Designing a minibinder against PemK

The target is the growth inhibitor PemK from Actinomycetes.

Target sequence: MTTFSESQAEFPGAEGPYATTEADPGDVGAVRTQYAPEHDGDPDPGEIVWTWVPYEERDGRGKDRPVLVVAREEAGTLLAVQLTSKRHDGGDWLAIGAGPWDREGRDSWVVLDRVLRVHDRGMRREACALDRGRFNLVVNRLRELYGWA

Starting binder sequence: SLEVLIELMRNFFKKNGVEVPSEEILAILAEELLGSGSDVVEQGIKDPEDLDILYYYKRKAKRLEKAQQ

The two are predicted to dock like this:
């Protein structure tokens, strides 16, 4: 049975009106990618947050995972890319090294072939951010992949 | 066809600097692209981070197959 709903309701973004979804990065409107991970009450580009990341669209499976916020949409939602500790040195994964998002100190990559749409109320925050330099590398790659301004 | 998809995925792994998975894993990925159930993936892989690689290549396989249409 697909009865993950109740247990997954304890994971921000797993279900309901603030569920994490997959965005079509070629079909997004105006986005704001300006680096702004300051503590101001709102999550902004540059911040790393935790949300439910579906394994595949609309099948209900997934896991609470760290994601890097890369843009804010006009409607107020966020665009994000997932982090992973699995090495892949080519294509559209980008190495970002280690940081406080991984307690074991493992190197991380961002997965750029998939863009997630995340809600402010569908995430858990840990005051964690990627530095401006590495963030700019990520956004530049996304601009190359998807044509964002 | 299945053999064409397997070869495309093999070349993709090589191009991206990843050790090419076994023929069994390649067949599973190709079957996912051709519409076989995804529960075979779940039977063999339980760690969500191990699945990151699998789902990445599944997406790539689907995109490559679509581009050949």
């Amino acid at each position: 049975m697909t009865t993950f709903s109740e247990s997954q309701a304890e994971f921000p973004g797993a279900e309901g009106p603030y569920a994490t979804t997959e965005a079509d990065p070629g079909d997004v409107g105006a986005v704001r990618t300006q680096y702004a991970p300051e503590h101001d009450g709102d999550p902004d580009p540059g911040e790393i947050v935790w949300t439910w990341v579906p394994y595949e669209e609309r099948d209900g499976r997934g896991k609470d995972r760290p994601v890097l916020v890369v843009a804010r949409e006009e409607a107020g939602t966020l665009l994000a890319v997932q982090l992973t500790s699995k090495r892949h040195d080519g294509g559209d994964w980008l190495a970002i090294g280690a940081g406080p998002w991984d307690r074991e100190g493992r190197d991380s990559w961002v997965v750029l072939d998939r863009v997630l749409r995340v809600h402010d109320r569908g995430m858990r925050r840990e005051a964690c951010a990627l530095d401006r330099g590495r963030f700019n590398l990520v956004v530049n790659r996304l601009r190359e992949l998807y044509g964002w301004a | 066809s299945l053999e064409v998809l397997i070869e495309l995925m093999r070349n993709f792994f090589k191009k991206n600097g990843v050790e090419v998975p076994s023929e069994e894993i390649l067949a599973i990925l190709a079957e996912e692209l051709l519409g076989s159930g995804s529960d075979v993936v779940e039977q063999g892989i339980k760690d969500p981070e191990d699945l990151d690689i699998l789902y990445y290549y599944k997406r790539k396989a689907k995109r490559l197959e679509k581009a050949q249409q």

All structures and effects described here were computed, not measured in an experiment.

The first mutant of the binder, E42Q/R59K/K60R, had a negative predicted effect. In the starting design, binder E42, R59 and K60 formed salt bridges with target R61, D113 and D92, respectively. The replacements removed the charge at 42 and reshaped the basic side chains, but the model could not place the mutant reliably, so the cause remained unclear.

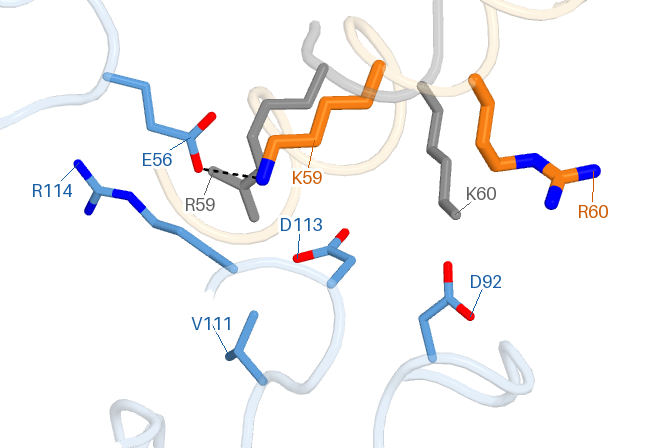
Binder R59K and K60R near target D92, D113 and R114, with old side chains in gray, new ones in orange and target residues in blue. Only one of the repeated predictions is pictured each time, with dashes for its possible hydrogen bonds; the text goes by what most predictions agree on, which may be fewer bonds.

V18L/E23D/P48D was more likely to bind than the start, by the model, and became the parent sequence. In binder helix 3, P48 had only rested against target K63, whereas D48 formed salt bridges with target K63 and R65. Binder L18 lost the valine's contact with target H88, and position 23 had no steady contact either way. Charge pairing is a plausible explanation, although P48D was not tested alone.

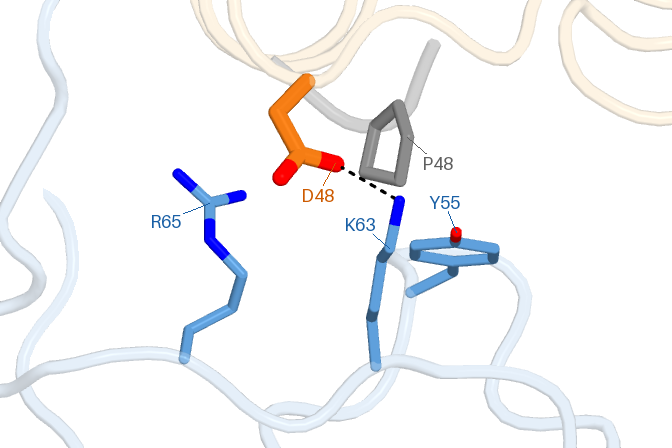
Binder P48D beside target Y55, K63 and R65.

For E19D/D52E/K60E, the predicted effect was strongly negative, with no dependable binding pose. Binder D52 had paired with target R65 and hydrogen-bonded to target Q82 and T84, an arrangement that a longer acid may not fit. The other replacements reversed the charge facing target D92 and shortened binder E19, a hydrogen-bond partner of target H88.

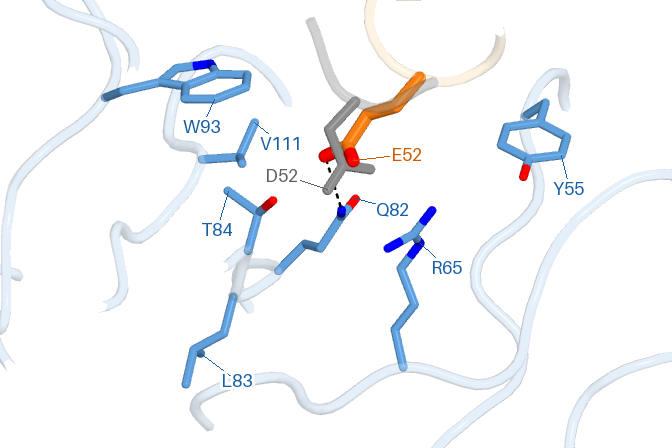
Binder D52E among target R65, Q82, T84 and W93.

D47T/I53L/Y55R left predicted binding about the same and was not kept. Binder L53 touched target K86, H88 and W93 as isoleucine had, and position 47 still lacked a steady partner. Binder R55 traded tyrosine's hydrogen bond to target E57 for salt bridges with target E56 and E57, but its closeness to positively charged target R61 may have offset them.

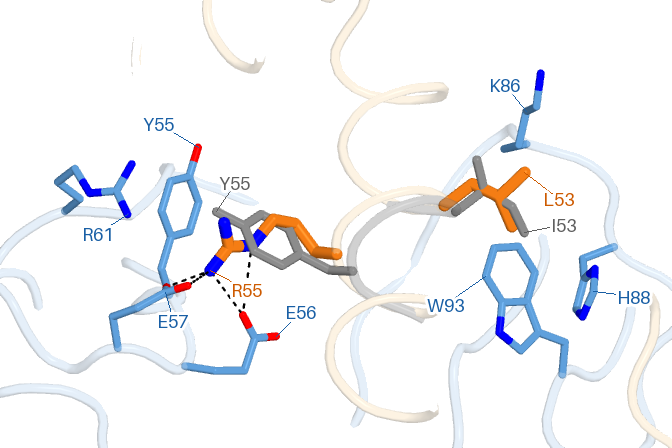
Binder Y55R and I53L with target E56, E57, R61, H88 and W93.

The model rated E49D/D52N much less likely to bind and found no convincing placement for it. Binder E49 had hydrogen-bonded to target S85 and paired with target R106. Shortening it while removing the charge that binder D52 offered target R65 suggests that reach, charge or both matter here, even when replacements look conservative.

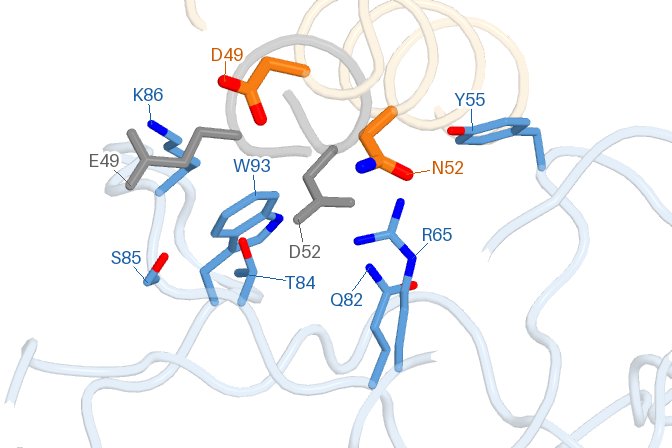
Binder D52N and E49D near target R65, Q82, T84 and S85.

E32L/E49M/K60Y had a large negative predicted effect. Binder L32 removed an acid that had sat near target E57, but M49 and Y60 could not reproduce the salt bridges to target R106 and D92. Those losses may have outweighed any relief from repulsion, though the new complex was too uncertain to inspect.

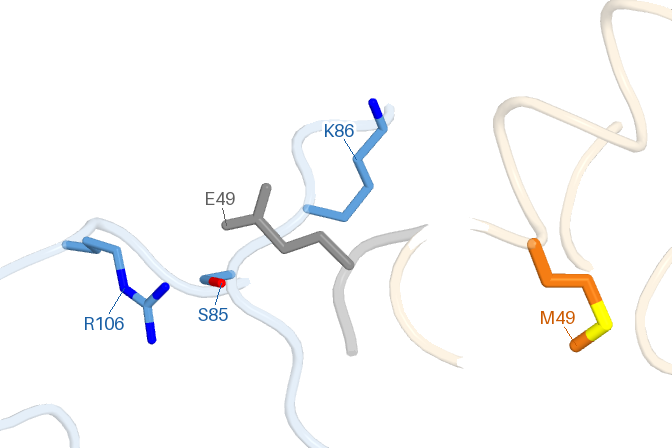
Binder E49M, overlaid on the parent pose, near target S85, K86 and R106.

L51K on its own made binding less likely, by the model. Lysine still lay against target Y55, as leucine had, and salt bridges even appeared elsewhere, so the contacts do not readily explain the result. The aromatic ring may simply prefer a nonpolar neighbor.

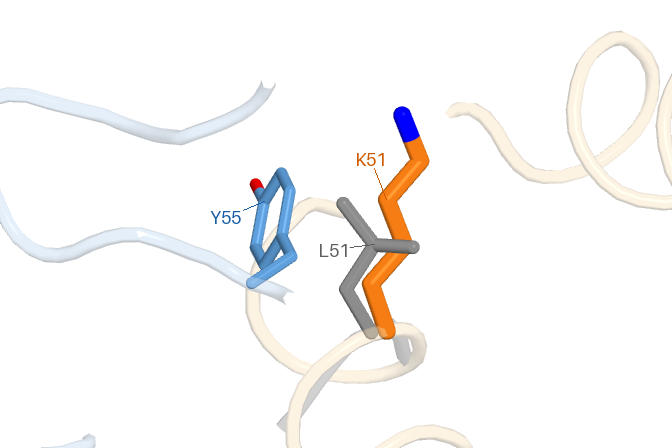
Binder L51K next to target Y55.

With E49I/Y55L/R59N, the predicted effect was strongly negative and the binder's placement uncertain. In the parent sequence, binder E49 bonded to target S85 and R106, binder Y55 to target E57, and binder R59 to target E56 and D113. Aliphatic side chains cannot make those polar bonds and asparagine has no charge, so several losses probably added up.

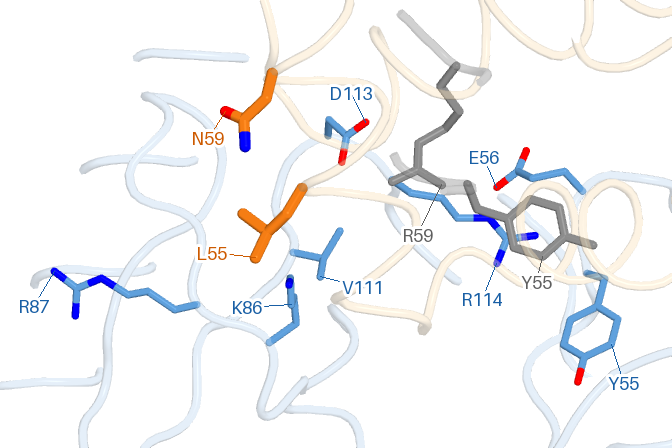
Binder R59N and Y55L, overlaid on the parent pose, near target Y55, E56 and D113.

D48N/L51P/R59E came out far less likely to bind in the model, which gave no trustworthy complex. Each replacement carried a plausible cost. Binder N48 lacked the charge that paired with target K63 and R65, proline at 51 could distort helix 3, and E59 put an acid where arginine had met target E56 and D113.

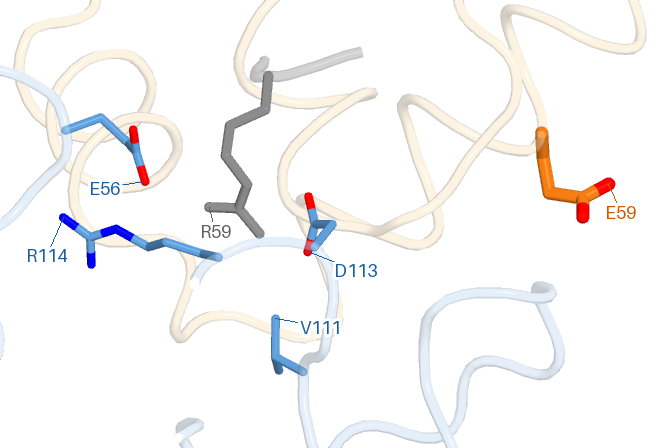
Binder R59E, superimposed on the parent pose, near target E56, D113 and R114.

The predicted effect of D39N/V41L/Y56F was negative. Binder F56 kept the ring contacts with target H88, D92, W93 and D113 but, lacking a hydroxyl, lost the hydrogen bond to D92. Binder N39 gave up a salt bridge to target R61, while L41 kept valine's partners. The bridge from binder D48 to target R65 also disappeared, leaving several possible causes.

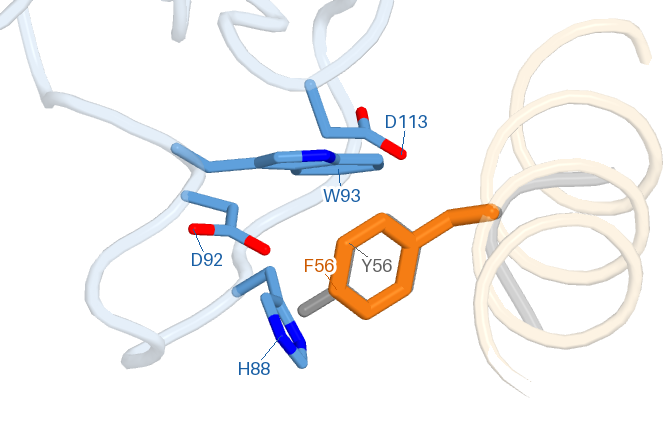
Binder Y56F among target H88, D92, W93 and D113.

M9L/Q43N had a positive predicted effect and was carried forward. Neither position had a steady target contact before or after. The binder settled differently, however, with the backbone of its N16 and G17 hydrogen-bonding to target R61, and its E32 and D39 no longer near the like-charged target E57. The benefit was presumably indirect.

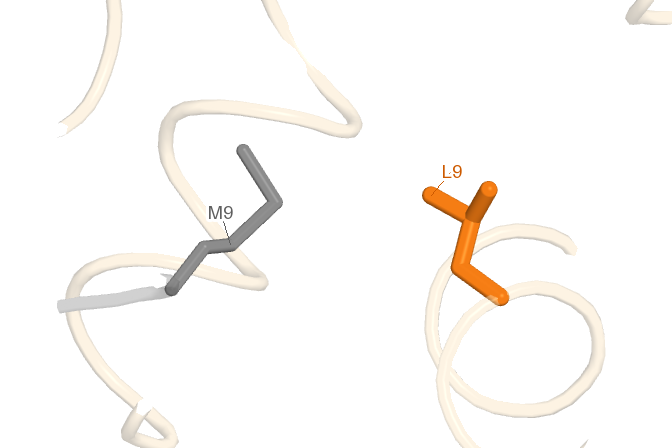
Binder M9L, with the old binder overlaid on the new pose and no target residue close enough to draw.

E19N/D50N was less likely to bind than this new parent sequence, by the model. Binder N19 kept the backbone hydrogen bond to target E57, while N50 made a hydrogen bond to target K86 in place of a salt bridge. Binder D39 also lost its bridge to that lysine, so poorer charge pairing may have been responsible.

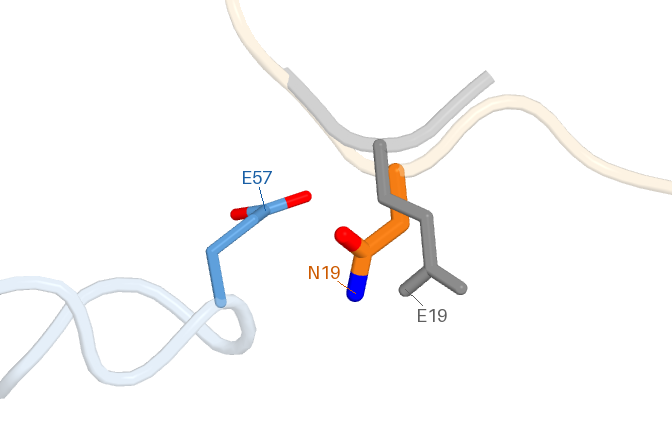
Binder E19N beside target E57.

L51I/Y56N/R59Q gave a negative predicted effect. Binder I51 still met target Y55, but the small N56 touched only target W93 and V111, losing target H88, D92 and D113. Binder Q59 hydrogen-bonded to target E22 instead of pairing with target E56 and D113. The binder moved, and its new contacts apparently did not compensate.

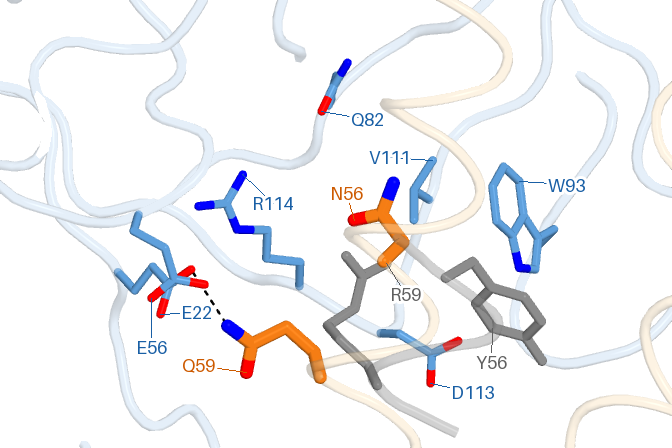
Binder Y56N and R59Q with target E22, E56, W93, V111 and D113.

Y56H alone was much more likely to bind, by the model, and joined the parent sequence. Histidine stayed against target H88 and W93 and hydrogen-bonded to W93 rather than to target D92. In binder helix 2, E32 and S36 gained contact with target H88, and S36 formed a backbone-to-backbone hydrogen bond with target D89, while the binder's N16 and G17 released target R61. The smaller polar ring may have favored this rearrangement.

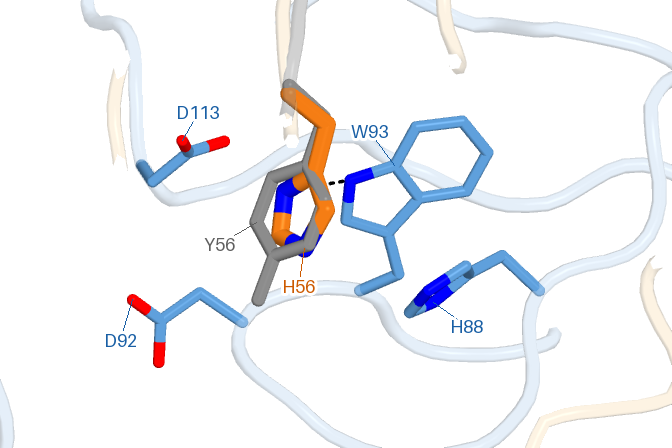
Binder Y56H near target H88, D92, W93 and D113.

For G35Y/L51V/I53F, the model predicted a large negative effect. The replaced residues kept their partners: binder Y35 grazed target D89, V51 met target Y55, and F53 lay against target K86, H88 and W93. Binder D52, however, lost its hydrogen bond to target T84, so the changes in bulk may have disturbed the neighboring polar contacts.

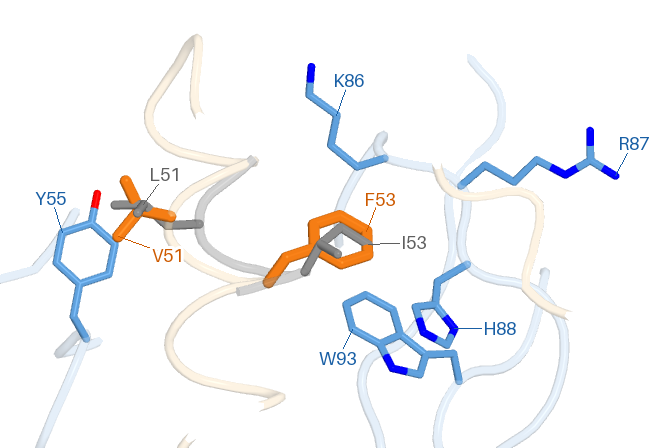
Binder I53F and L51V with target Y55, K86, H88 and W93.

S38E/D47E/R59N made predicted binding far less likely. Binder E38 leaned on target H88, and E47 preserved a salt bridge to target K86. Binder N59 hydrogen-bonded to the backbone of target Y55 but forfeited arginine's bridges to target E56 and D113. Binder E49 also lost its bonds to target R65 and S85, and either loss could have contributed.

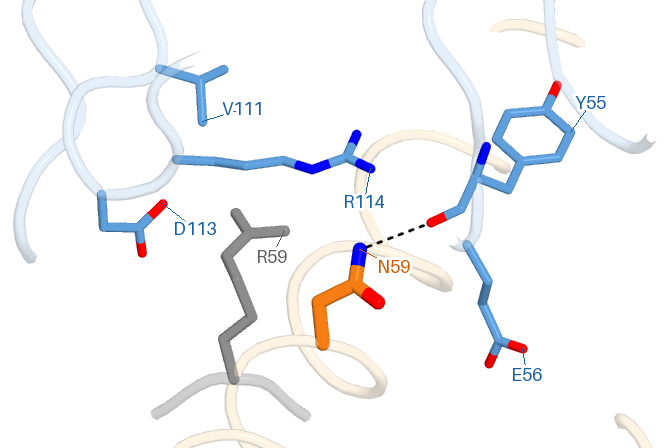
Binder R59N near target Y55, E56, D113 and R114.

L8F/L34E/H56Y had a positive predicted effect and became the parent sequence. The restored tyrosine touched target H88, D92, W93 and D113, now hydrogen-bonding to the backbone of D92, and binder R63 gained packing against target D113. Binder F8 and E34 had no steady target contacts. Since histidine had earlier beaten tyrosine, the preferred ring may depend on the rest of the binder, or the other replacements may have supplied the gain.

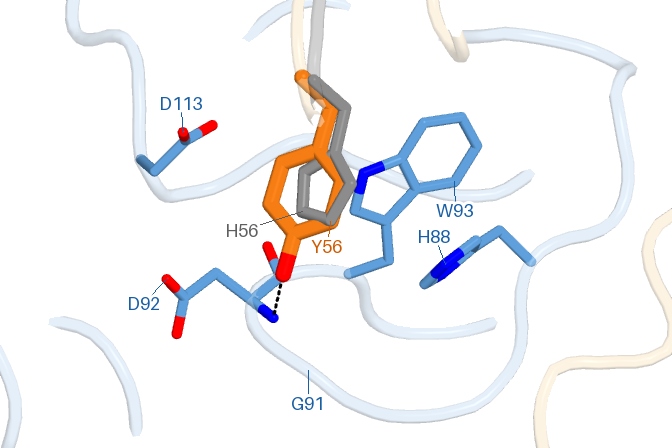
Binder H56Y among target H88, D92, W93 and D113.

Y55R, this time alone, was much less likely to bind, by the model. Arginine again paired with target E56 and E57 while sitting near target R61. The binder also changed position, and its E32 and S36 lost their hold on the target's H88 and D89 loop. That loss may explain why a replacement tolerated in an earlier combination was costly here.

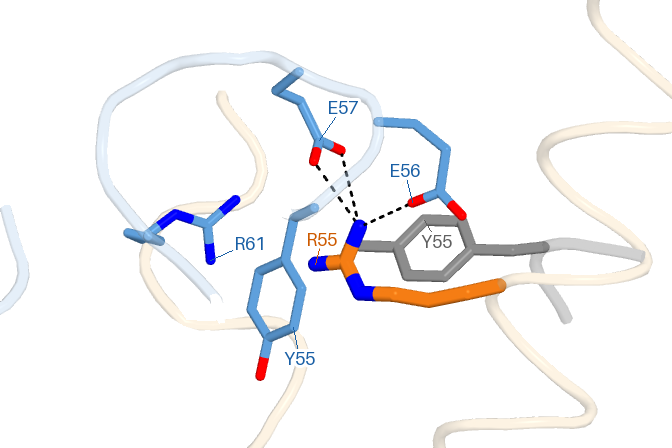
Binder Y55R beside target Y55, E56, E57 and R61.

The predicted effect of E49L was negative. Glutamate had formed a salt bridge with target R65 and hydrogen bonds with the side chain and backbone of target S85, whereas leucine made no lasting contact. Binder D47, D48 and D52 also lost bonds to target K86, K63 and Q82, respectively, suggesting that E49 helped seat the whole acidic stretch.

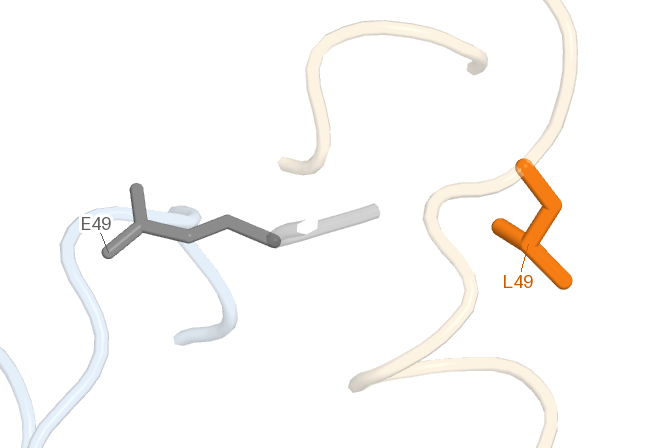
Binder E49L, with the old binder overlaid on the new pose and no target residue near enough to show.

The best design overall carried L8F/M9L/V18L/E23D/L34E/Q43N/P48D. By the model it was far more likely to bind than the start, and its interface was predicted with confidence.

Final binder sequence: SLEVLIEFLRNFFKKNGLEVPSDEILAILAEELEGSGSDVVENGIKDDEDLDILYYYKRKAKRLEKAQQ

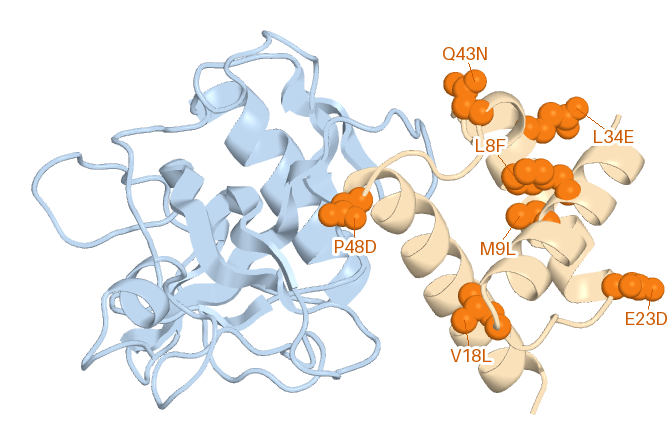
The final complex, with the target in pale blue, the binder in pale orange and side chains that differ from the start as orange spheres.

Against PemK, the predictions favor an interface carried by binder helix 3, with acids at and just before its start. Binder D47 and D50 pair with target K86, D48 with target K63, E49 with target R65 and S85, and D52 with target R65, Q82 and T84. Further along, they favor nonpolar binder L51 and I53, tyrosine at binder 55 beside target E56 and E57, and a hydrogen-bonding ring at binder 56, tyrosine or histidine depending on context, against target H88 and W93. Binder R59 and R63 supply positive charge for the target acids E56, D92 and D113, while binder E32, S36 and Y57 hold the loop around target H88.

The predictions disfavor leucine at binder 49, lysine at 51 and arginine at 55, each tested alone. Evidence from combined replacements also argues against neutralizing or resizing binder E49 and D52, or giving up R59. Extra salt bridges did not guarantee better predicted binding, and replacements without direct contacts could help, so each change is best judged across the whole interface.